# Mutating a minibinder along the strands of a lysozyme inhibitor domain

An exposed β-strand poses two chemical problems at once: its backbone needs hydrogen-bond partners in the right register, and its hydrophobic side chains need cover. This site, on a C-type lysozyme inhibitor domain-containing protein from Phyllobacteriaceae, presented both to a 69-residue minibinder.

Target sequence: MTVVASATTVAIKLPGKEKPQTTKATYTCPGRKMTVTYINTSANQFAVLDLGKTTVVTVSVISGSGARYVGQQYEWWTKGKEATFTDLMQNPQKPVTCTEAK

Starting binder: SLPAVPLRVSQDDEGYLVFEFDLEPGQSVTFSVNGRTLTFTAEADGTVRVERDDEDDPAPFDPIVEVLN

The two are predicted to dock like this:
Amino acid sequence: MTVVASATTVAIKLPGKEKPQTTKATYTCPGRKMTVTYINTSANQFAVLDLGKTTVVTVSVISGSGARYVGQQYEWWTKGKEATFTDLMQNPQKPVTCTEAK
Amino acid sequence: SLPAVPLRVSQDDEGYLVFEFDLEPGQSVTFSVNGRTLTFTAEADGTVRVERDDEDDPAPFDPIVEVLN
Repeated sequence: MTVVASATTVAIKLPGKEKPQTTKATYTCPGRKMTVTYINTSANQFAVLDLGKTTVVTVSVISGSGARYVGQQYEWWTKGKEATFTDLMQNPQKPVTCTEAK
Repeated sequence: SLPAVPLRVSQDDEGYLVFEFDLEPGQSVTFSVNGRTLTFTAEADGTVRVERDDEDDPAPFDPIVEVLN
């Protein structure tokens, strides 16, 4: 069998010198589970959201409570074991509530 | 349903932060930096399609350094 390639590695290099620390968490959301990878550096905090067909890298923003991450049109917010996922363009008033399964 | 996209985060020899995503054909990753959003989609021929939602400011460097099999 001749299989040319079934997967492609995309490497994204960011300017600046940052040492990352990575933690994963799994959340139970309505109808599915979602794995979120948190990447923390001295300068930035990221939440990588596995939405299925697409993966969205979000970056932390100022929040009065909990941790808030935004990327593309999406917002991910966490506090304790509670989290919400919001599509800010389509359904800004309808966050999807998820609970950390850890 | 498609499997979760494997992700590795590291520093290269010069200390820069590197995100590596292993994409199956049809999968994509979206990355937002400094108000710019880039979407990278793996194609069946091993190439990567790049889509931008901000066409005013060409990237100072191509974030795709290598496409690995």

Every structure and effect on binding described here was computationally predicted, and none was measured.

In the starting model, binder strand 2 paired with the target from Thr8 to Leu14, and strand 3 from Lys53 to Val57. Each mutant was made from the current lead and compared with it.

## F40I

Binder Phe40, on strand 4, rested against target Val10 and Ile12. The mutant ranked higher and became the current lead. Ile40 kept both partners, so a smaller, branched hydrocarbon may have fitted them more comfortably than a ring. Elsewhere, binder Glu66 gained a salt bridge to target Lys13.

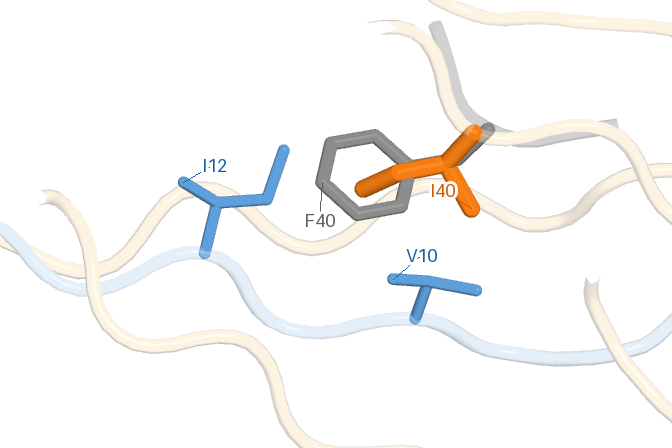
F40I beside target Val10 and Ile12, with the old side chain gray, the new one orange and target residues blue. Each close-up shows one of several predicted models, with close polar atoms joined by dashes; a bond that most other predictions lack is treated as absent in the text.

## T30N and L68N

Binder Thr30 paired through its backbone with target Thr55 and Val57 and touched Gln72. Leu68, on strand 6, paired with target Thr9 and leaned on Thr9 and Ala11. Together the mutations were predicted to strengthen binding, and both were carried forward. The asparagines preserved the backbone bonds, although Asn68 gave up the leucine's packing. The contacts offered no clear explanation for the gain.

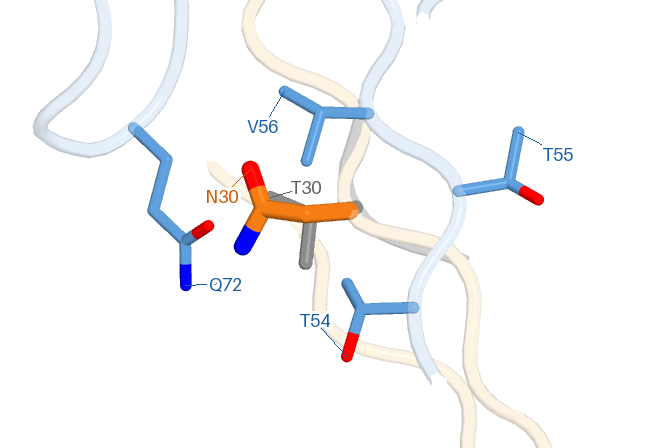
T30N with target Thr54, Thr55, Val56 and Gln72.

## V29Q

Binder Val29, on strand 3, only grazed target Thr55. Glutamine was predicted to be severely damaging, and the complex could not be modelled reliably. Valine favors β-structure, so it may have mattered for holding this pairing strand in shape.

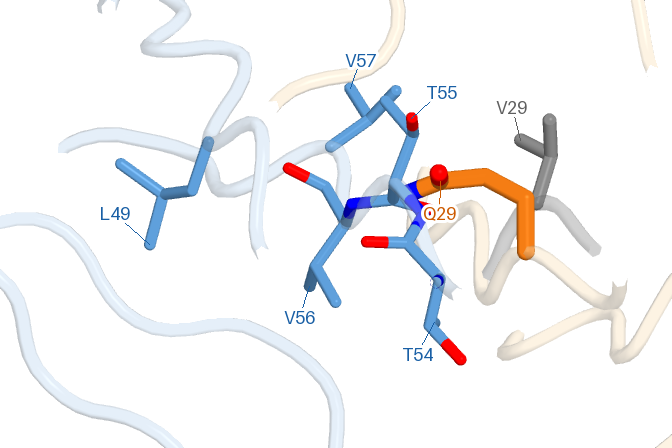
V29Q laid onto the earlier design's pose, near target Thr54, Thr55, Val56 and Val57.

## F21S, I40V and D62S

On strand 2, binder Phe21 paired with target Val10 and covered Ile12, Thr55 and Val57. Ile40 met target Val10 and Ile12, while loop residue Asp62 brushed Pro15. This mutant ranked far lower. Val40 retained its partners and Ser62 skimmed target Lys13, but Ser21 kept only its backbone pairing. Removing the ring probably left a hydrophobic patch poorly covered, though that mutation was not isolated.

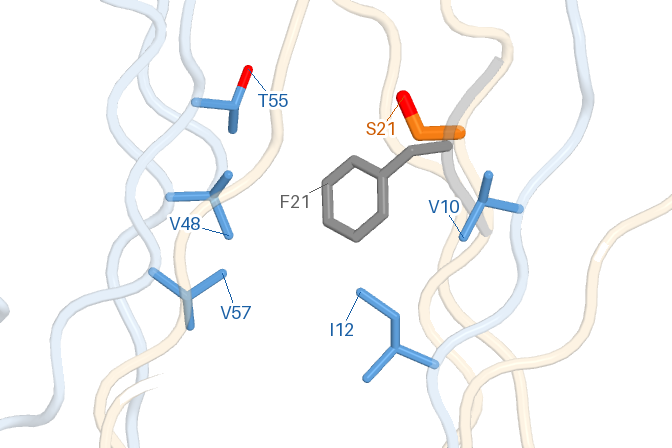
F21S with target Val10, Ile12, Thr55 and Val57.

## F19Y

Binder Phe19, also on strand 2, paired with target Ile12 and set its ring against Ile39 and Phe46. Adding a hydroxyl was predicted to destabilize the complex greatly, leaving no dependable pose. In this lead, the hydrophobic surroundings may have had trouble accommodating a polar tip.

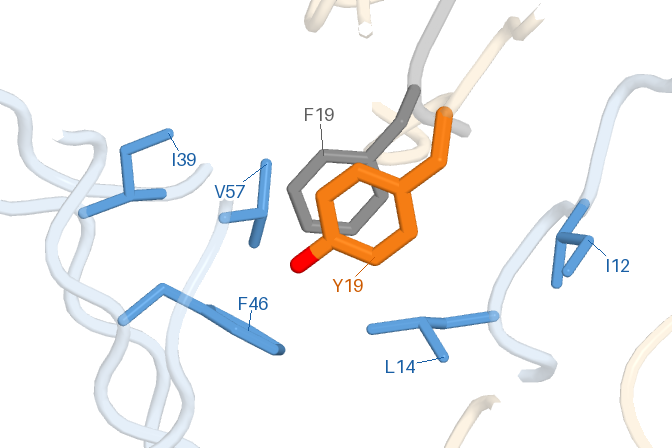
F19Y among target Ile12, Leu14, Ile39 and Phe46.

## F19V, F21I and F61I

Binder Phe19 contacted target Ile39 and Phe46, Phe21 covered Ile12, Thr55 and Val57, and Phe61, in a loop, touched Pro15. The combination was predicted to be strongly deleterious, and its placement was uncertain. All the replacements were hydrophobic but smaller, suggesting that volume or ring shape counted at one or more of these positions.

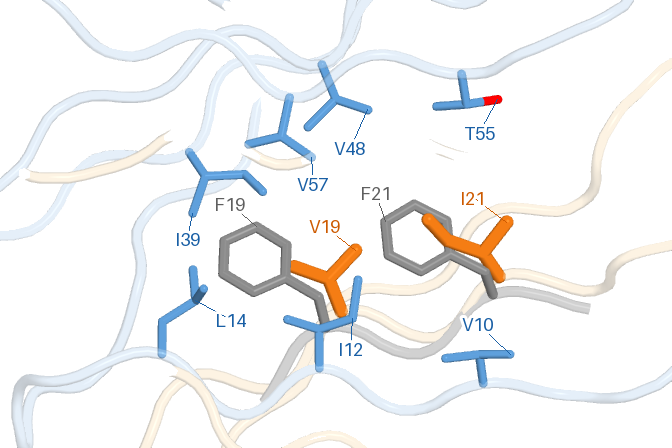
F19V and F21I with target Val10, Ile12, Ile39 and Val57.

## L7F, N34P and E66R

Binder Leu7, on strand 1, lay against target Thr37 and Val48, while loop residue Asn34 had no lasting partner. Glu66 paired with target Ala11 and formed the salt bridge to Lys13. A large strengthening of binding was predicted, and this mutant became the current lead.

Phe7 brought a broader surface to the same partners, and Pro34 reached target Val59, perhaps stiffening its loop too. Arg66 kept the backbone pairing but lost the salt bridge, while binder Glu14 formed one with target Lys13. Added hydrophobic contact plausibly helped, but no single mutation could be credited.

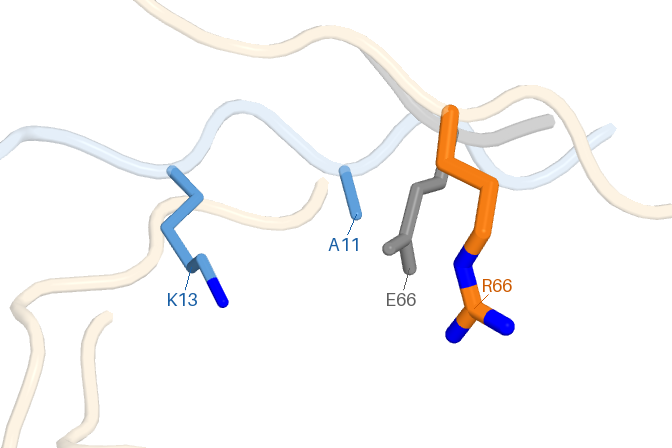
E66R with target Ala11 and Lys13.

## L17F, F19Y and Q27H

Binder Leu17, on strand 2, made backbone bonds to target Leu14 and Gly16 and nestled against Leu14 and Pro20. Phe19 met target Ile39 and Phe46, and Gln27 grazed Lys53. The mutant fell far below the current lead in rank, with no trustworthy pose. Enlarging two neighbors on one face of a strand may have crowded the interface.

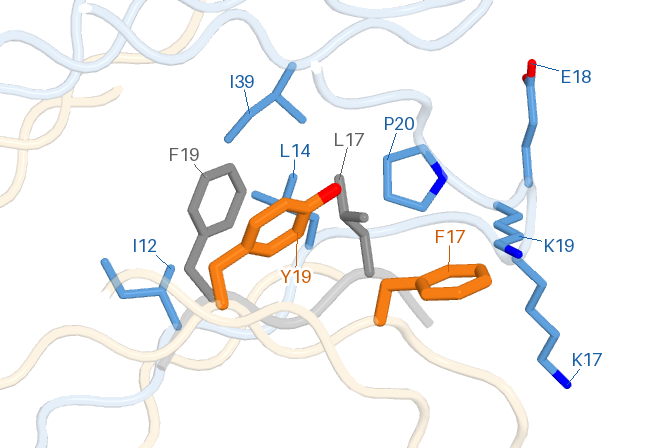
L17F and F19Y with target Ile12, Leu14, Pro20 and Ile39.

## F21Y and S32K

Binder Phe21 covered target Ile12 and Val57, and Ser32, on strand 3, paired with that valine's backbone. Binding was predicted to weaken sharply. Tyr21 still touched target Ile12 but lost Val57, and Lys32 exchanged its backbone pairing for contact with target Val70. Losing both holds on that valine was a plausible cause.

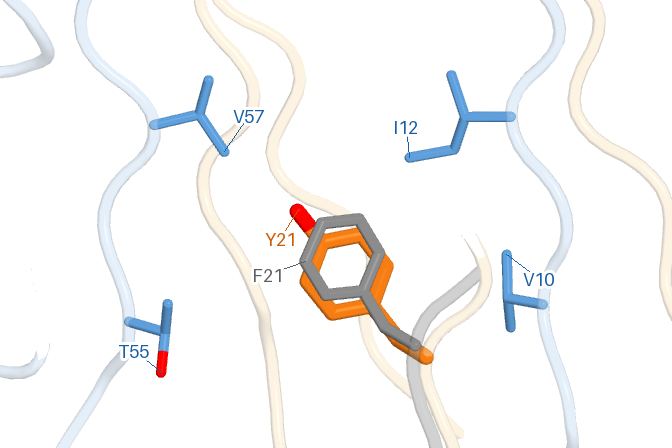
F21Y with target Val10, Ile12, Thr55 and Val57.

## F19Y and E20F

Binder Phe19 sat against target Ile39 and Phe46, while Glu20, on the strand's opposite face, touched Ala11. The pair was predicted to be roughly neutral, and the current lead was retained. Tyr19 kept its backbone pairing and target Ile39 but lost Phe46, and Phe20 lay against target Ala11. Tyrosine could therefore be accommodated in some settings. Whether Phe20 or the lead's newer mutations allowed this remained unresolved.

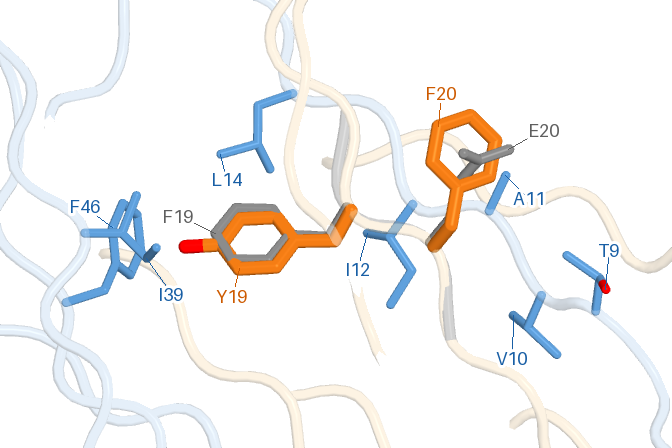
F19Y and E20F with target Ala11, Ile12, Ile39 and Phe46.

## S28N and S32D

Binder Ser28 paired with target Lys53 and Thr55 and hydrogen-bonded to Thr54, while Ser32 paired with Val57. The mutant ranked lower. Yet those bonds survived: Asn28 added packing against target Thr54, and Asp32 touched Gly71 and bonded to the backbone of Gln72. The contacts did not explain the decline, although partly burying a carboxylate could have been costly.

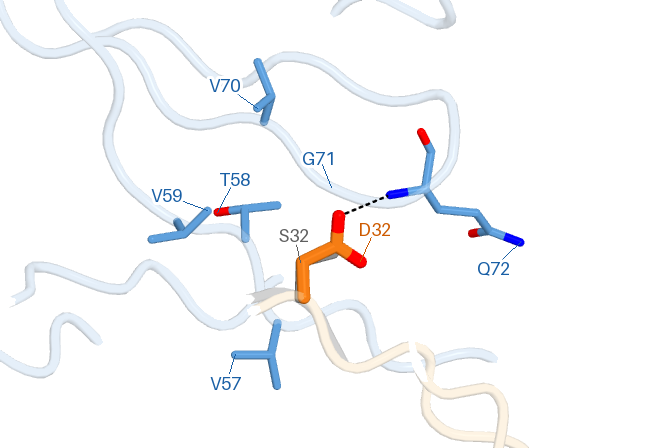
S32D with target Val57, Gly71 and Gln72.

## F19Y and F21I

Binder Phe19 and Phe21 together spanned target Ile39, Phe46, Ile12 and Val57. Replacing both was predicted to be highly damaging, and no convincing arrangement emerged. A polar tip beside a shortened side chain probably matched this hydrophobic surface poorly.

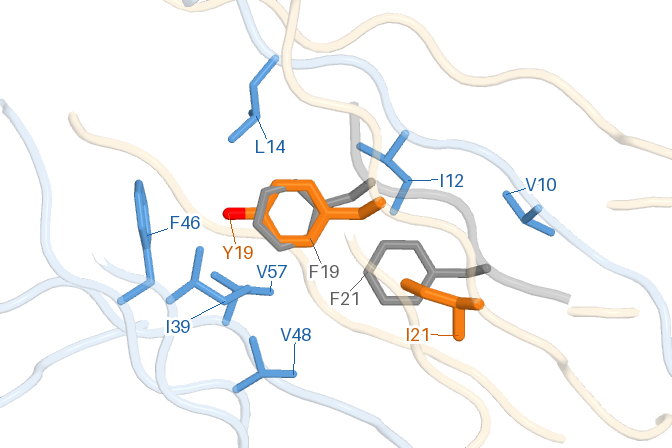
F19Y and F21I with target Ile12, Ile39, Phe46 and Val57.

## D12P, D22E and F31M

Binder Asp12, on strand 1, formed a salt bridge with target Lys13, and Asp22 hydrogen-bonded to Thr9. Phe31, on strand 3, covered target Ile12, Leu14 and Val57. The predicted complex was greatly destabilized. Met31 kept the ring's partners, but Glu22 lost the hydrogen bond and Pro12 made no persistent contact. Binder Glu14 also lost its salt bridge. Leaving target Lys13 without these partners may have contributed, as may proline's distortion of the strand.

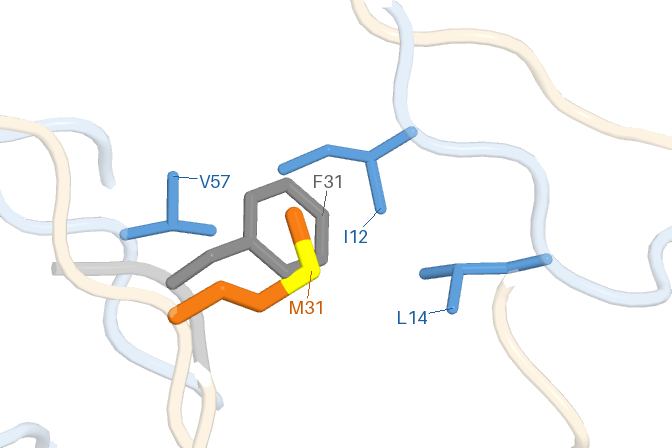
F31M with target Ile12, Leu14 and Val57.

## E20A, P63V and R66Y

Binder Glu20 touched target Ala11, loop residue Pro63 touched Leu14, and Arg66 paired with the backbone of Ala11. These mutations were predicted to be deleterious. Ala20 and Val63 made only glancing contacts, and strand 6 slipped by two residues: Tyr66 now paired with target Thr9, and binder Ile64 with target Ala11. Binder Asn68 lost its pairing, so the altered register was a likely cost.

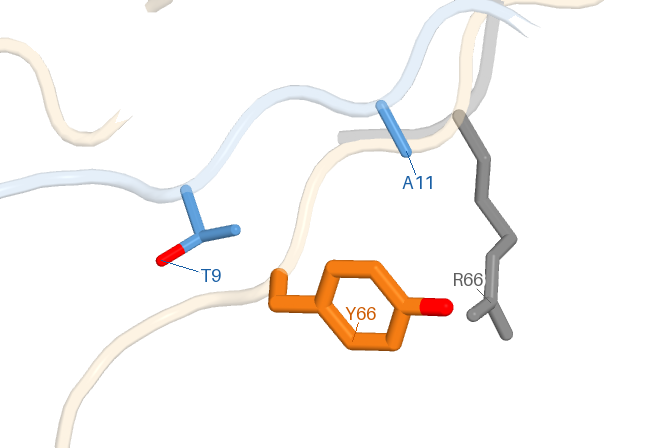
R66Y with target Thr9 and Ala11, the old binder laid onto the new pose.

## F7E, N30K and T39S

Binder Phe7 lay on target Thr37 and Val48. Asn30 paired with target Thr55 and Val57 and hydrogen-bonded to Gln72, which binder Thr39 brushed. Predicted binding was much weaker. Lys30 preserved the asparagine's interactions, whereas Glu7 and Ser39 had no stable partners. Trading a hydrophobic ring for a charge seemed the likeliest cause, though it was not tested alone.

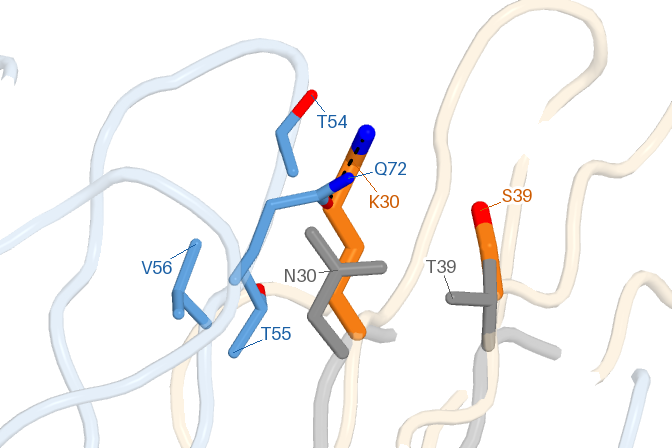
N30K and T39S with target Thr54, Thr55, Val56 and Gln72.

## V9Q, T37Y and V65L

On strand 1, binder Val9 contacted target Pro20 and Ile39. Binder Thr37 skimmed target Gln72, and Val65 lightly touched Val10, Ala11 and Ile12. This mutant ranked much lower. Tyr37 settled against target Gln72 and Leu65 remained marginal. Gln9 lost target Ile39, and binder Gln11 lost its packing along target Glu18 to Pro20, suggesting that strand 1 had loosened.

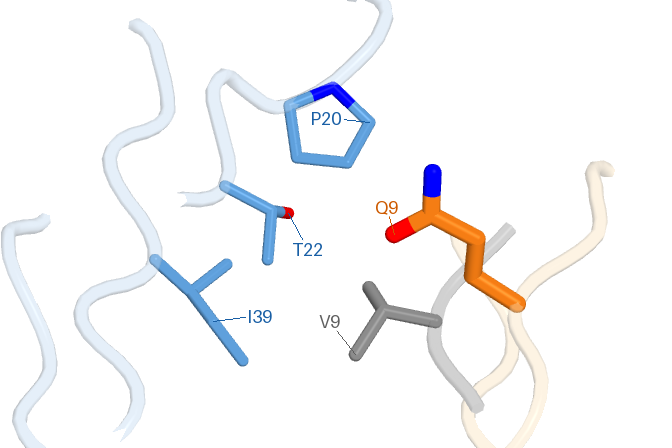
V9Q with target Pro20, Thr22 and Ile39.

## The final design

The best design carried L7F, T30N, N34P, F40I, E66R and L68N. It ranked far above the start, with a confidently predicted interface.

Final binder: SLPAVPFRVSQDDEGYLVFEFDLEPGQSVNFSVPGRTLTITAEADGTVRVERDDEDDPAPFDPIVRVNN

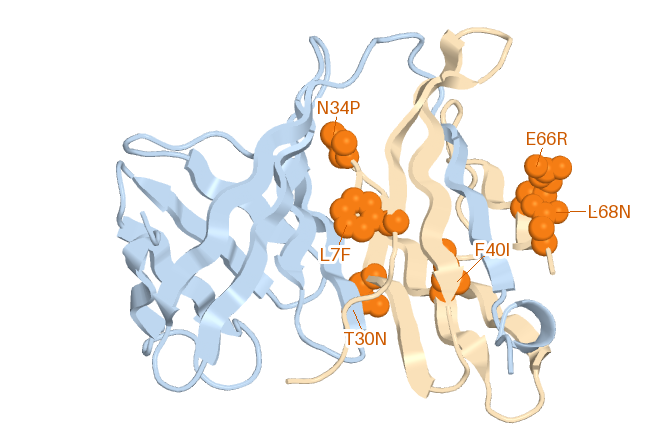
The final complex, with the target pale blue, the binder pale orange and side chains that differ from the start as orange spheres.

## What this target wants from a binder

The predictions favored backbone pairing in an unshifted register: binder strands 2 and 6 along target Thr8 to Leu14, and strand 3 along Lys53 to Val57.

They also favored hydrophobic cover, with phenylalanines at binder positions 19, 21 and 31 over target Ile12, Leu14, Ile39, Phe46 and Val57, and isoleucine at 40 against target Val10 and Ile12. Binder Phe7, Val9, Leu17 and Pro34 extended that cover. Polar residues suited binder positions 30 and 68, with acids at 12 and 14 near target Lys13 and small serines at 28 and 32.

The models argued against glutamine at binder position 29 and, less directly because mutations came together, against replacing Phe21, putting polar groups at 7 or 9, or placing proline at 12. Tyrosine at 19 was risky, being predicted to be tolerated in just one setting.